# Nanobody substitutions against a Pseudomonas helix-turn-helix transcriptional regulator

Target, a Pseudomonas helix-turn-helix transcriptional regulator (possibly one domain of it): MNGATSVPTSETNDFAGDIEFIRLREVKRITGMGTTYIYEKMKTGDFPGQIKLGPRAVAWIKAEVLAWAMKQVARTRGATLAEHPEQLTRLE

Starting nanobody, numbered sequentially along the chain: QVQLQESGGGLVQAGSSLRLACAATGSIFGRYRLGWYRQAPGKQRGMVAIIGNYGVAFYADSVKGRFTISRDNAKNTVYLQMNSLKPEDTATYYCHASRGIYVGGSYETYEYWGQGTQVTVSS

Predicted starting complex, target first:
Amino acid sequence: MNGATSVPTSETNDFAGDIEFIRLREVKRITGMGTTYIYEKMKTGDFPGQIKLGPRAVAWIKAEVLAWAMKQVARTRGATLAEHPEQLTRLE
Amino acid sequence: QVQLQESGGGLVQAGSSLRLACAATGSIFGRYRLGWYRQAPGKQRGMVAIIGNYGVAFYADSVKGRFTISRDNAKNTVYLQMNSLKPEDTATYYCHASRGIYVGGSYETYEYWGQGTQVTVSS
Repeated sequence: MNGATSVPTSETNDFAGDIEFIRLREVKRITGMGTTYIYEKMKTGDFPGQIKLGPRAVAWIKAEVLAWAMKQVARTRGATLAEHPEQLTRLE
Repeated sequence: QVQLQESGGGLVQAGSSLRLACAATGSIFGRYRLGWYRQAPGKQRGMVAIIGNYGVAFYADSVKGRFTISRDNAKNTVYLQMNSLKPEDTATYYCHASRGIYVGGSYETYEYWGQGTQVTVSS
């Protein structure tokens, strides 16, 4: 890519400050789920999908995994998803 | 096979709003990461916004605070609400859907693109 012609230096830099990638170990730590269960949930659409970072490298977006976890807390307590506003921050 | 069809583009004045919609044919939406990309003449296609299968959205810095992506899985539709439009937002806007699946230990990515809808913002 010749970044000097028409496109800013990298489209991925628009996301660098907003996106944190985590691997399976951290996903397990956050969710308490095992490997098989995580992949089964991904298969049915009940868990965030991975992003491919390279030929042999995949990761999850941390914010997506945390949002999933927040929904599990809300569901367990009977809280409405309407109290899960767009203002959900990375620090919840 | 999935086909994506964008709508809602047009010619508007700076400061105006538009809402783009992208409808899918076929059964797909709950498992896909969805997005909007744009391409101005002579430039490469760039990401505008993406929304994961679990509802978390990300935006290019240039549109943050002005654009909102949302999805309605029951209608197989993704939206882009574009407020406070500027001439530099002029581009063809493309809907994108992608999903990864493990096949035999290998992670395969499937993706689909719409044909695009033109947004032109005059000063």

All structures and binding outcomes were computed, and none was measured.

## CDR2 and the aromatic residues of CDR3

The first candidate carried Y54S in CDR2, where the tyrosine had rested against target D46, P48, W68 and K71. The predicted effect was unfavorable for binding, and the starting sequence remained the working design. The serine variant could not be placed reliably, probably because so small a side chain could not cover the surface that the ring had spanned.

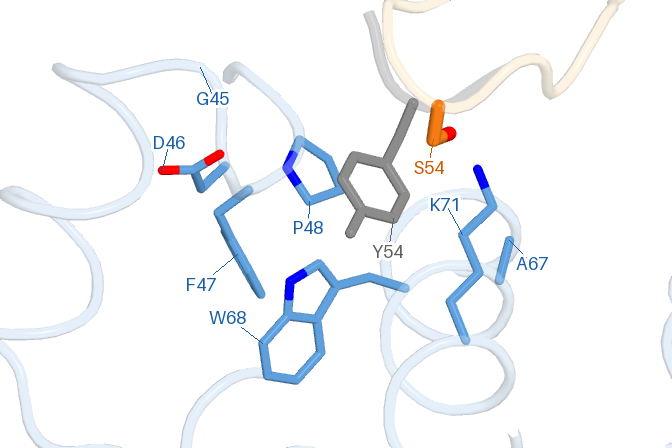
Y54S laid onto the earlier pose near target D46, P48, W68 and K71, with the old side chain gray, the new one orange and target residues blue. Each close-up shows one of several predicted models, with close polar atoms joined by dashes; only those that persist from model to model count as bonds in the text.

A57D changed a CDR2 alanine that made no persistent target contact. With this substitution, the nanobody was predicted to bind about equally well, and it was not retained. The pose shifted, bringing binder N53 against target E64, but the aspartate found no partner. Position 57 appeared to lie outside the interface.

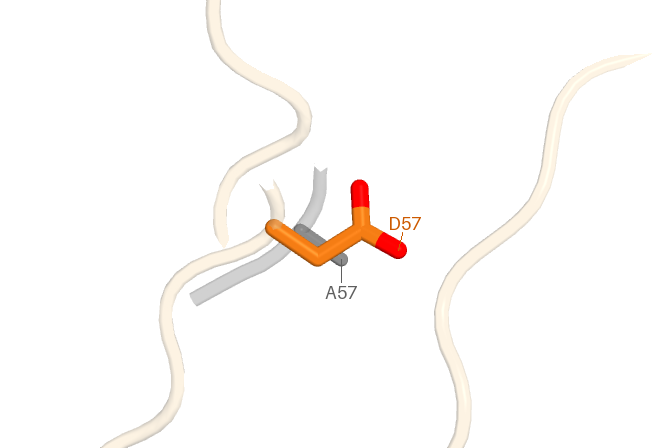
A57D, with the old binder laid onto the new pose and no target residue close enough to draw.

Y59E replaced a CDR2 tyrosine that only grazed target D14 and D18. Next to the working design, the variant was predicted to bind about as well, and it was set aside. Its pose was uncertain, so the result only tentatively suggested that this ring contributed little.

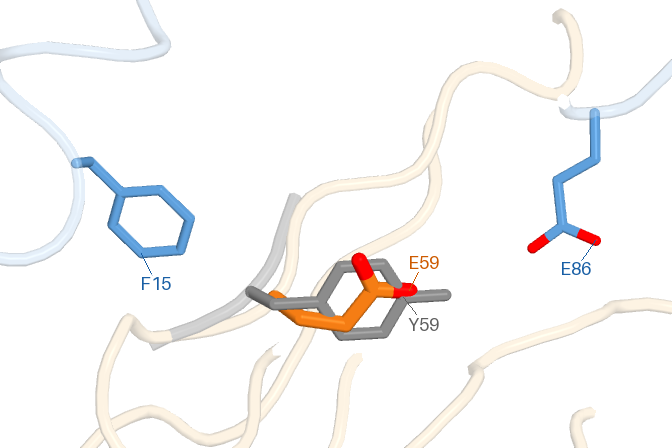
Y59E laid onto the earlier pose, with target F15 and E86.

The next candidate combined V56N in CDR2 with Y102I in CDR3. The valine had packed against target A63 and E64, and the tyrosine against target Y39. Modelling suggested that the pair hindered recognition, and both were dropped. No dependable pose emerged. A polar amide may have suited the valine's site poorly, or isoleucine may have been a poor partner for target Y39, but the effects could not be separated.

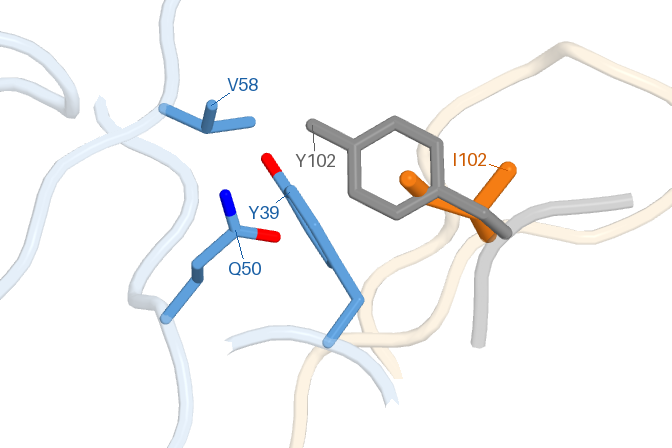
Y102I, with target Y39, Q50 and V58.

F58L in CDR2 was paired with Y107R in CDR3. The phenylalanine had contacted target D18, I19 and I61, while the tyrosine had lain against target Q50, K52 and V58 and hydrogen-bonded to the Q50 backbone. The computed effect was unfavorable, and neither was kept. The pose was again unresolved. Reduced nonpolar coverage at position 58 and a positive charge near target K52 were both plausible causes.

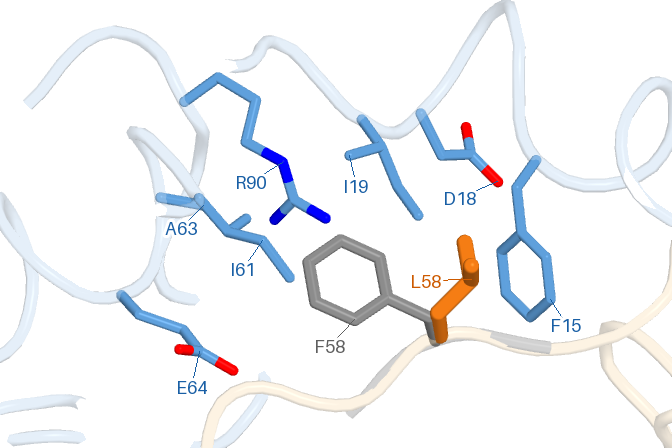
F58L laid onto the earlier pose, with target residues including D18, I19 and I61.

Y107F removed only the hydroxyl from the tyrosine that hydrogen-bonded to the backbone of target Q50. Once it was made, the nanobody was expected to bind about equally well, and the working design was unchanged. The ring still lay against target Q50, K52 and V58, and in a shifted pose binder I101 reached target K43. The lost hydrogen bond appeared dispensable.

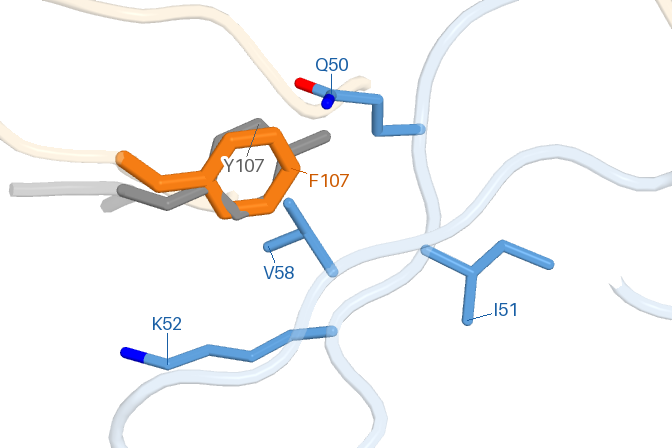
Y107F, with target Q50, I51, K52 and V58.

Y59S returned to the tyrosine at the margin of target D14 and D18. Compared with the working design, predicted binding was much the same, and the substitution was not adopted. Serine made no lasting contact, although a change of pose brought binder R31 to target G45 and binder I101 to target K43. Like Y59E, this suggested that position 59 did not need a ring.

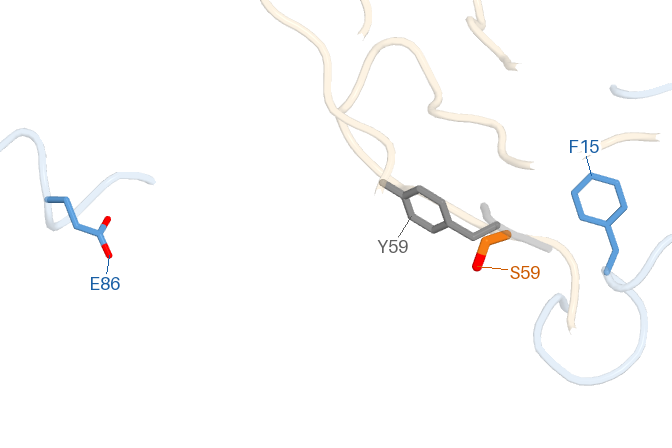
Y59S, with target F15 and E86.

F58W and Y59V together altered the ring against target D18, I19 and I61 and its peripheral neighbor. The calculations suggested that they hindered recognition, and the candidate was discarded. Without a reliable pose, the cause remained unclear. Tryptophan adds bulk and β-branched valine can constrain the backbone, but neither was tested alone.

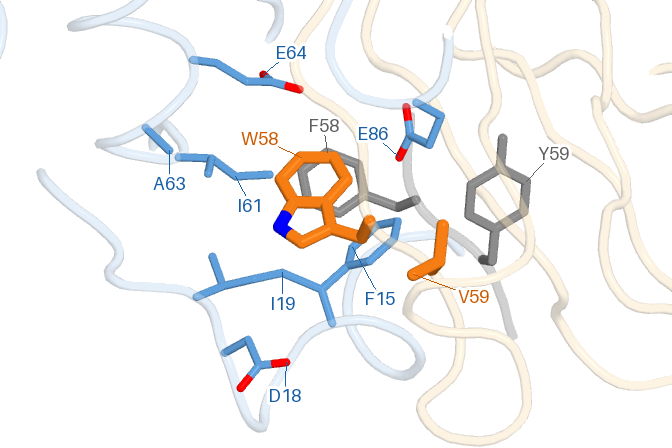
F58W and Y59V, with target residues including F15, D18, I19 and I61.

## CDR2 at the target loop and adjoining helix

N53Q lengthened a CDR2 side chain that had hydrogen-bonded to the backbone of target F47. The predicted effect was favorable for binding, and this candidate became the working design. Glutamine bonded instead to the backbone of target G45. As the pose shifted, binder Y54 gained a hydrogen bond to the target F47 backbone, binder R99 gained one to the target M42 backbone, and binder R31 settled against target G45. The longer amide may have let several residues sit better along this stretch.

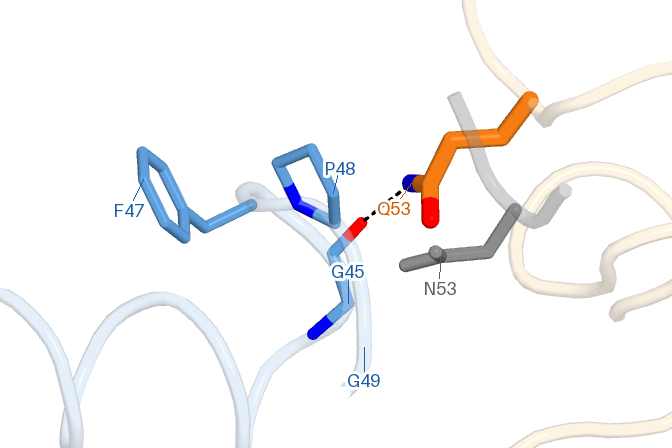
N53Q, with target G45, F47, P48 and G49.

Y54F and F58W were then introduced together. Binder Y54 had been hydrogen-bonding to the backbone of target D46 and F47 and packing against target F47, P48, A67, W68 and K71, while binder F58 touched target I19 and I61. With both substitutions, the nanobody was predicted to bind better, and both were carried forward.

F54 preserved the packing without the hydroxyl, and W58 extended its contacts to target F15 and E64. The pose moved, and binder Q53 lost its bond to target G45. Broader aromatic coverage may have outweighed the lost hydrogen bonds, although neither substitution could be credited alone. Tryptophan at position 58 was evidently acceptable here, unlike in the earlier candidate that had Y59V and lacked Q53 and F54.

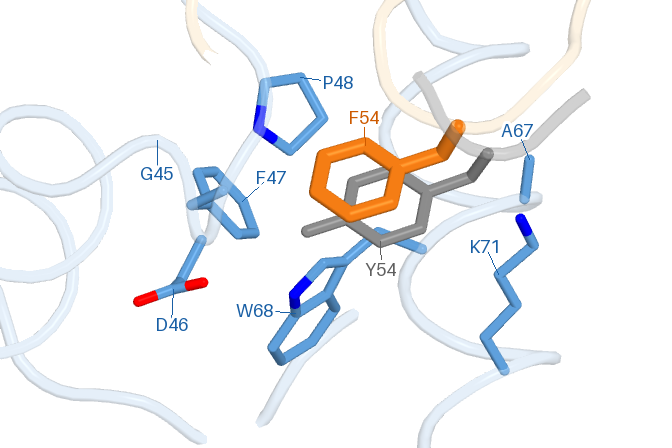
Y54F, with target residues including D46, F47, P48, A67, W68 and K71.

## Contacts around target F15, E64 and the strands

Y107A removed the CDR3 ring that lay against target Q50, K52 and V58, along with its hydrogen bond to the Q50 backbone. Next to the working design, the variant was predicted to bind about equally well, and it was not kept. Alanine made no consistent contact, but in the shifted pose binder Y102 reached target V58 and bonded through its backbone to target Q50. This rearrangement may have compensated for the missing ring.

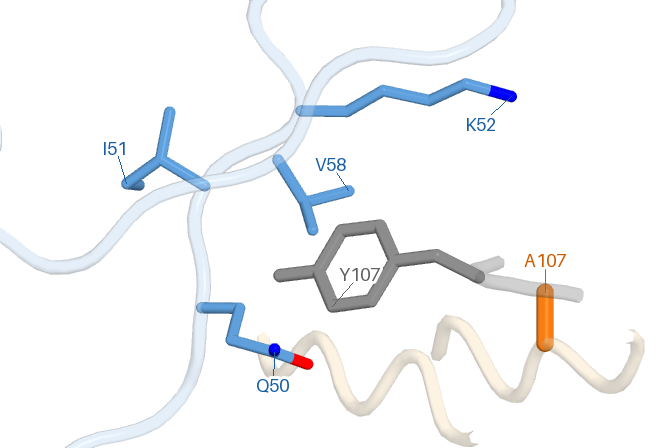
Y107A, with target Q50, I51, K52 and V58.

W58Y was combined with Y102F. The tryptophan had covered target F15, I19, I61 and E64, and the tyrosine had packed against target Y39. Modelling suggested that the pair strongly hindered recognition, and the working design stood. In an altered pose, Y58 retained only target F15 and I19, while F102 left target Y39 for V58 and made a backbone hydrogen bond to target Q50. Losing contact with target I61 and E64, or with Y39, could have been responsible.

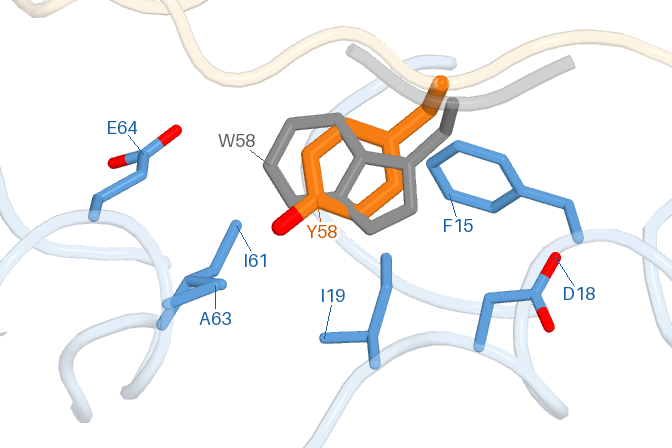
W58Y, with target residues including F15, I19, I61 and E64.

I50T changed a CDR2 isoleucine that packed against target F15. The computed effect was strongly unfavorable, and isoleucine was retained. Threonine held no stable contact, the pose moved, and binder R33 lost its hydrogen bond to the target G49 backbone. A smaller, more polar side chain probably could not support the phenyl ring, with consequences beyond that contact.

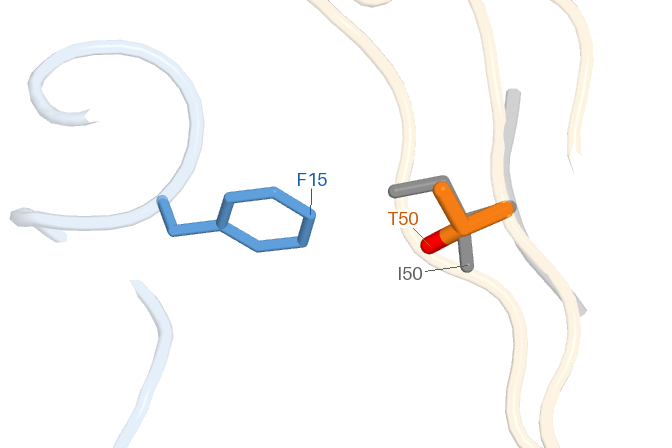
I50T, with target F15.

R33K altered the CDR1 arginine that formed a salt bridge with target E64, hydrogen-bonded to the target G49 backbone and packed against target I51 and E64. With lysine there, the nanobody was predicted to bind far worse, so arginine stayed. K33 still touched target I51 but paired with target E11 instead. The pose shifted, with the CDR2 backbone bonding to target E64 and binder F54 losing target K71. Positive charge alone seemed insufficient, probably because only the broad guanidinium group could bridge target E64 and G49.

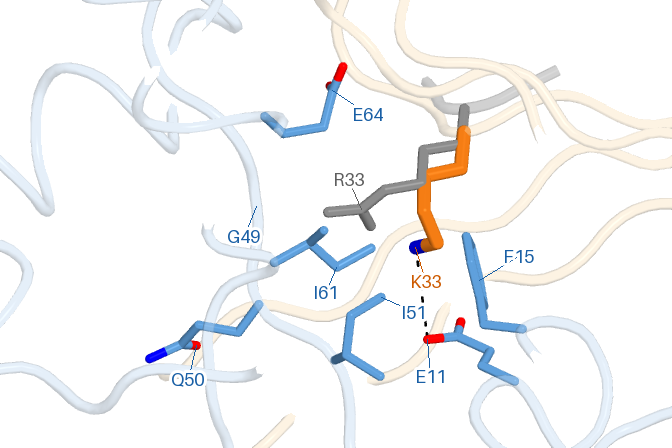
R33K, with target residues including E11, G49, I51 and E64.

## CDR3 near target Y39, M42 and Q50

Y102E placed an acidic side chain where the tyrosine had packed against target Y39. Relative to the working design, the variant was predicted to bind better, and it was carried forward. Glutamate hydrogen-bonded to target Y39 and Q50, packed against both and against target V58, and bonded to Q50 through its backbone as well. Its carboxylate probably suited these polar side chains, providing acceptors that the isoleucine and phenylalanine in earlier paired candidates had lacked.

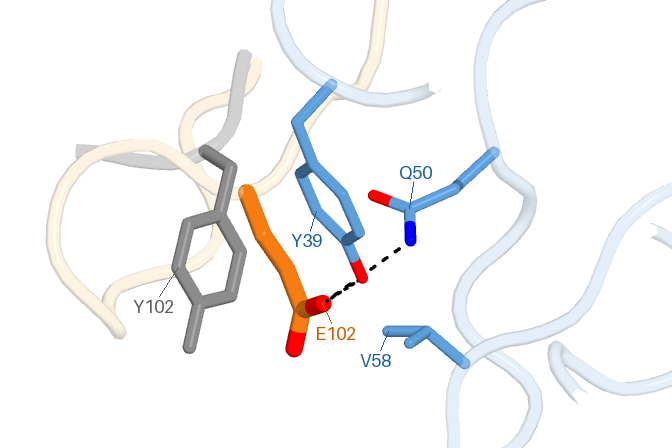
Y102E, with target Y39, Q50 and V58.

G100P and I101L changed adjacent CDR3 residues. The glycine had shared a backbone hydrogen bond with target Q50, and the isoleucine had packed against target M42 and K43. The calculations suggested that the pair greatly hindered recognition, and it was rejected.

In the new pose, P100 lay against target G49 and Q50 without the hydrogen bond, and L101 moved to target K52 and V58. Binder R99 and Q53 lost their bonds to the target backbone. Proline lacks an amide hydrogen and restricts loop shape, which could explain the rearrangement, although leucine may also have contributed.

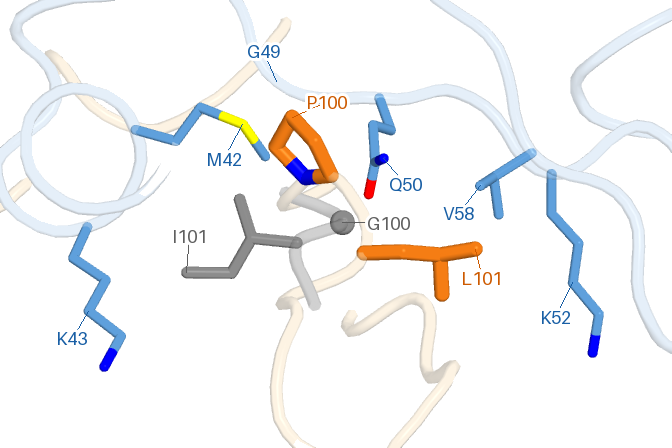
G100P and I101L, with target M42, K43, G49, Q50, K52 and V58.

I101V shortened the side chain that rested on target M42 and K43. The predicted effect was unfavorable for binding, and isoleucine was kept. Valine reached only target M42, and neighboring binder E102 lost its side-chain hydrogen bond to target Q50 and its packing on target Q50 and V58. The length and shape of isoleucine appeared to help position both residues.

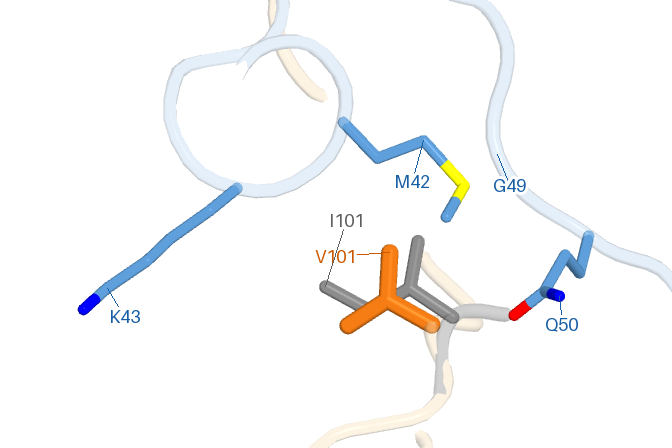
I101V, with target M42, K43, G49 and Q50.

## The interface as a whole

The best design carried N53Q, Y54F, F58W and Y102E. It was predicted to bind far better than the starting nanobody, with a confidently modelled interface.

Final sequence: QVQLQESGGGLVQAGSSLRLACAATGSIFGRYRLGWYRQAPGKQRGMVAIIGQFGVAWYADSVKGRFTISRDNAKNTVYLQMNSLKPEDTATYYCHASRGIEVGGSYETYEYWGQGTQVTVSS

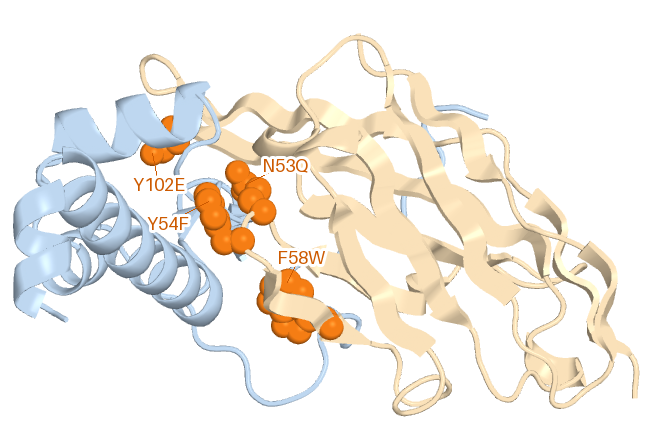
The final complex, with the target pale blue, the binder pale orange and side chains that differ from the start as orange spheres.

The predictions favored nonpolar coverage from CDR2: an aromatic ring at position 54 against target P48, A67 and W68, isoleucine at 50 against target F15, and tryptophan at 58 across target F15, I61 and E64. The support for F54 and W58 over the original rings came from the two together. Binder V56 remained against target A63 and E64.

They also favored precisely placed polar groups. Binder R33 linked target E64 to the G49 backbone, Q53 finally bonded to the backbone of target F47 and G49, and R99 to that of target M42 and K43. In CDR3, the preferred arrangement was glycine at 100 for backbone pairing with target Q50, isoleucine at 101 against target M42 and K43, and glutamate at 102 to accept hydrogen bonds from target Y39 and Q50.

Binder positions 57, 59 and 107 tolerated the single substitutions tried, without predicted gain. The predictions argued against smaller side chains at 50, 54 and 101, against lysine at 33, and against the pairs V56N/Y102I, F58L/Y107R, F58W/Y59V, W58Y/Y102F and G100P/I101L.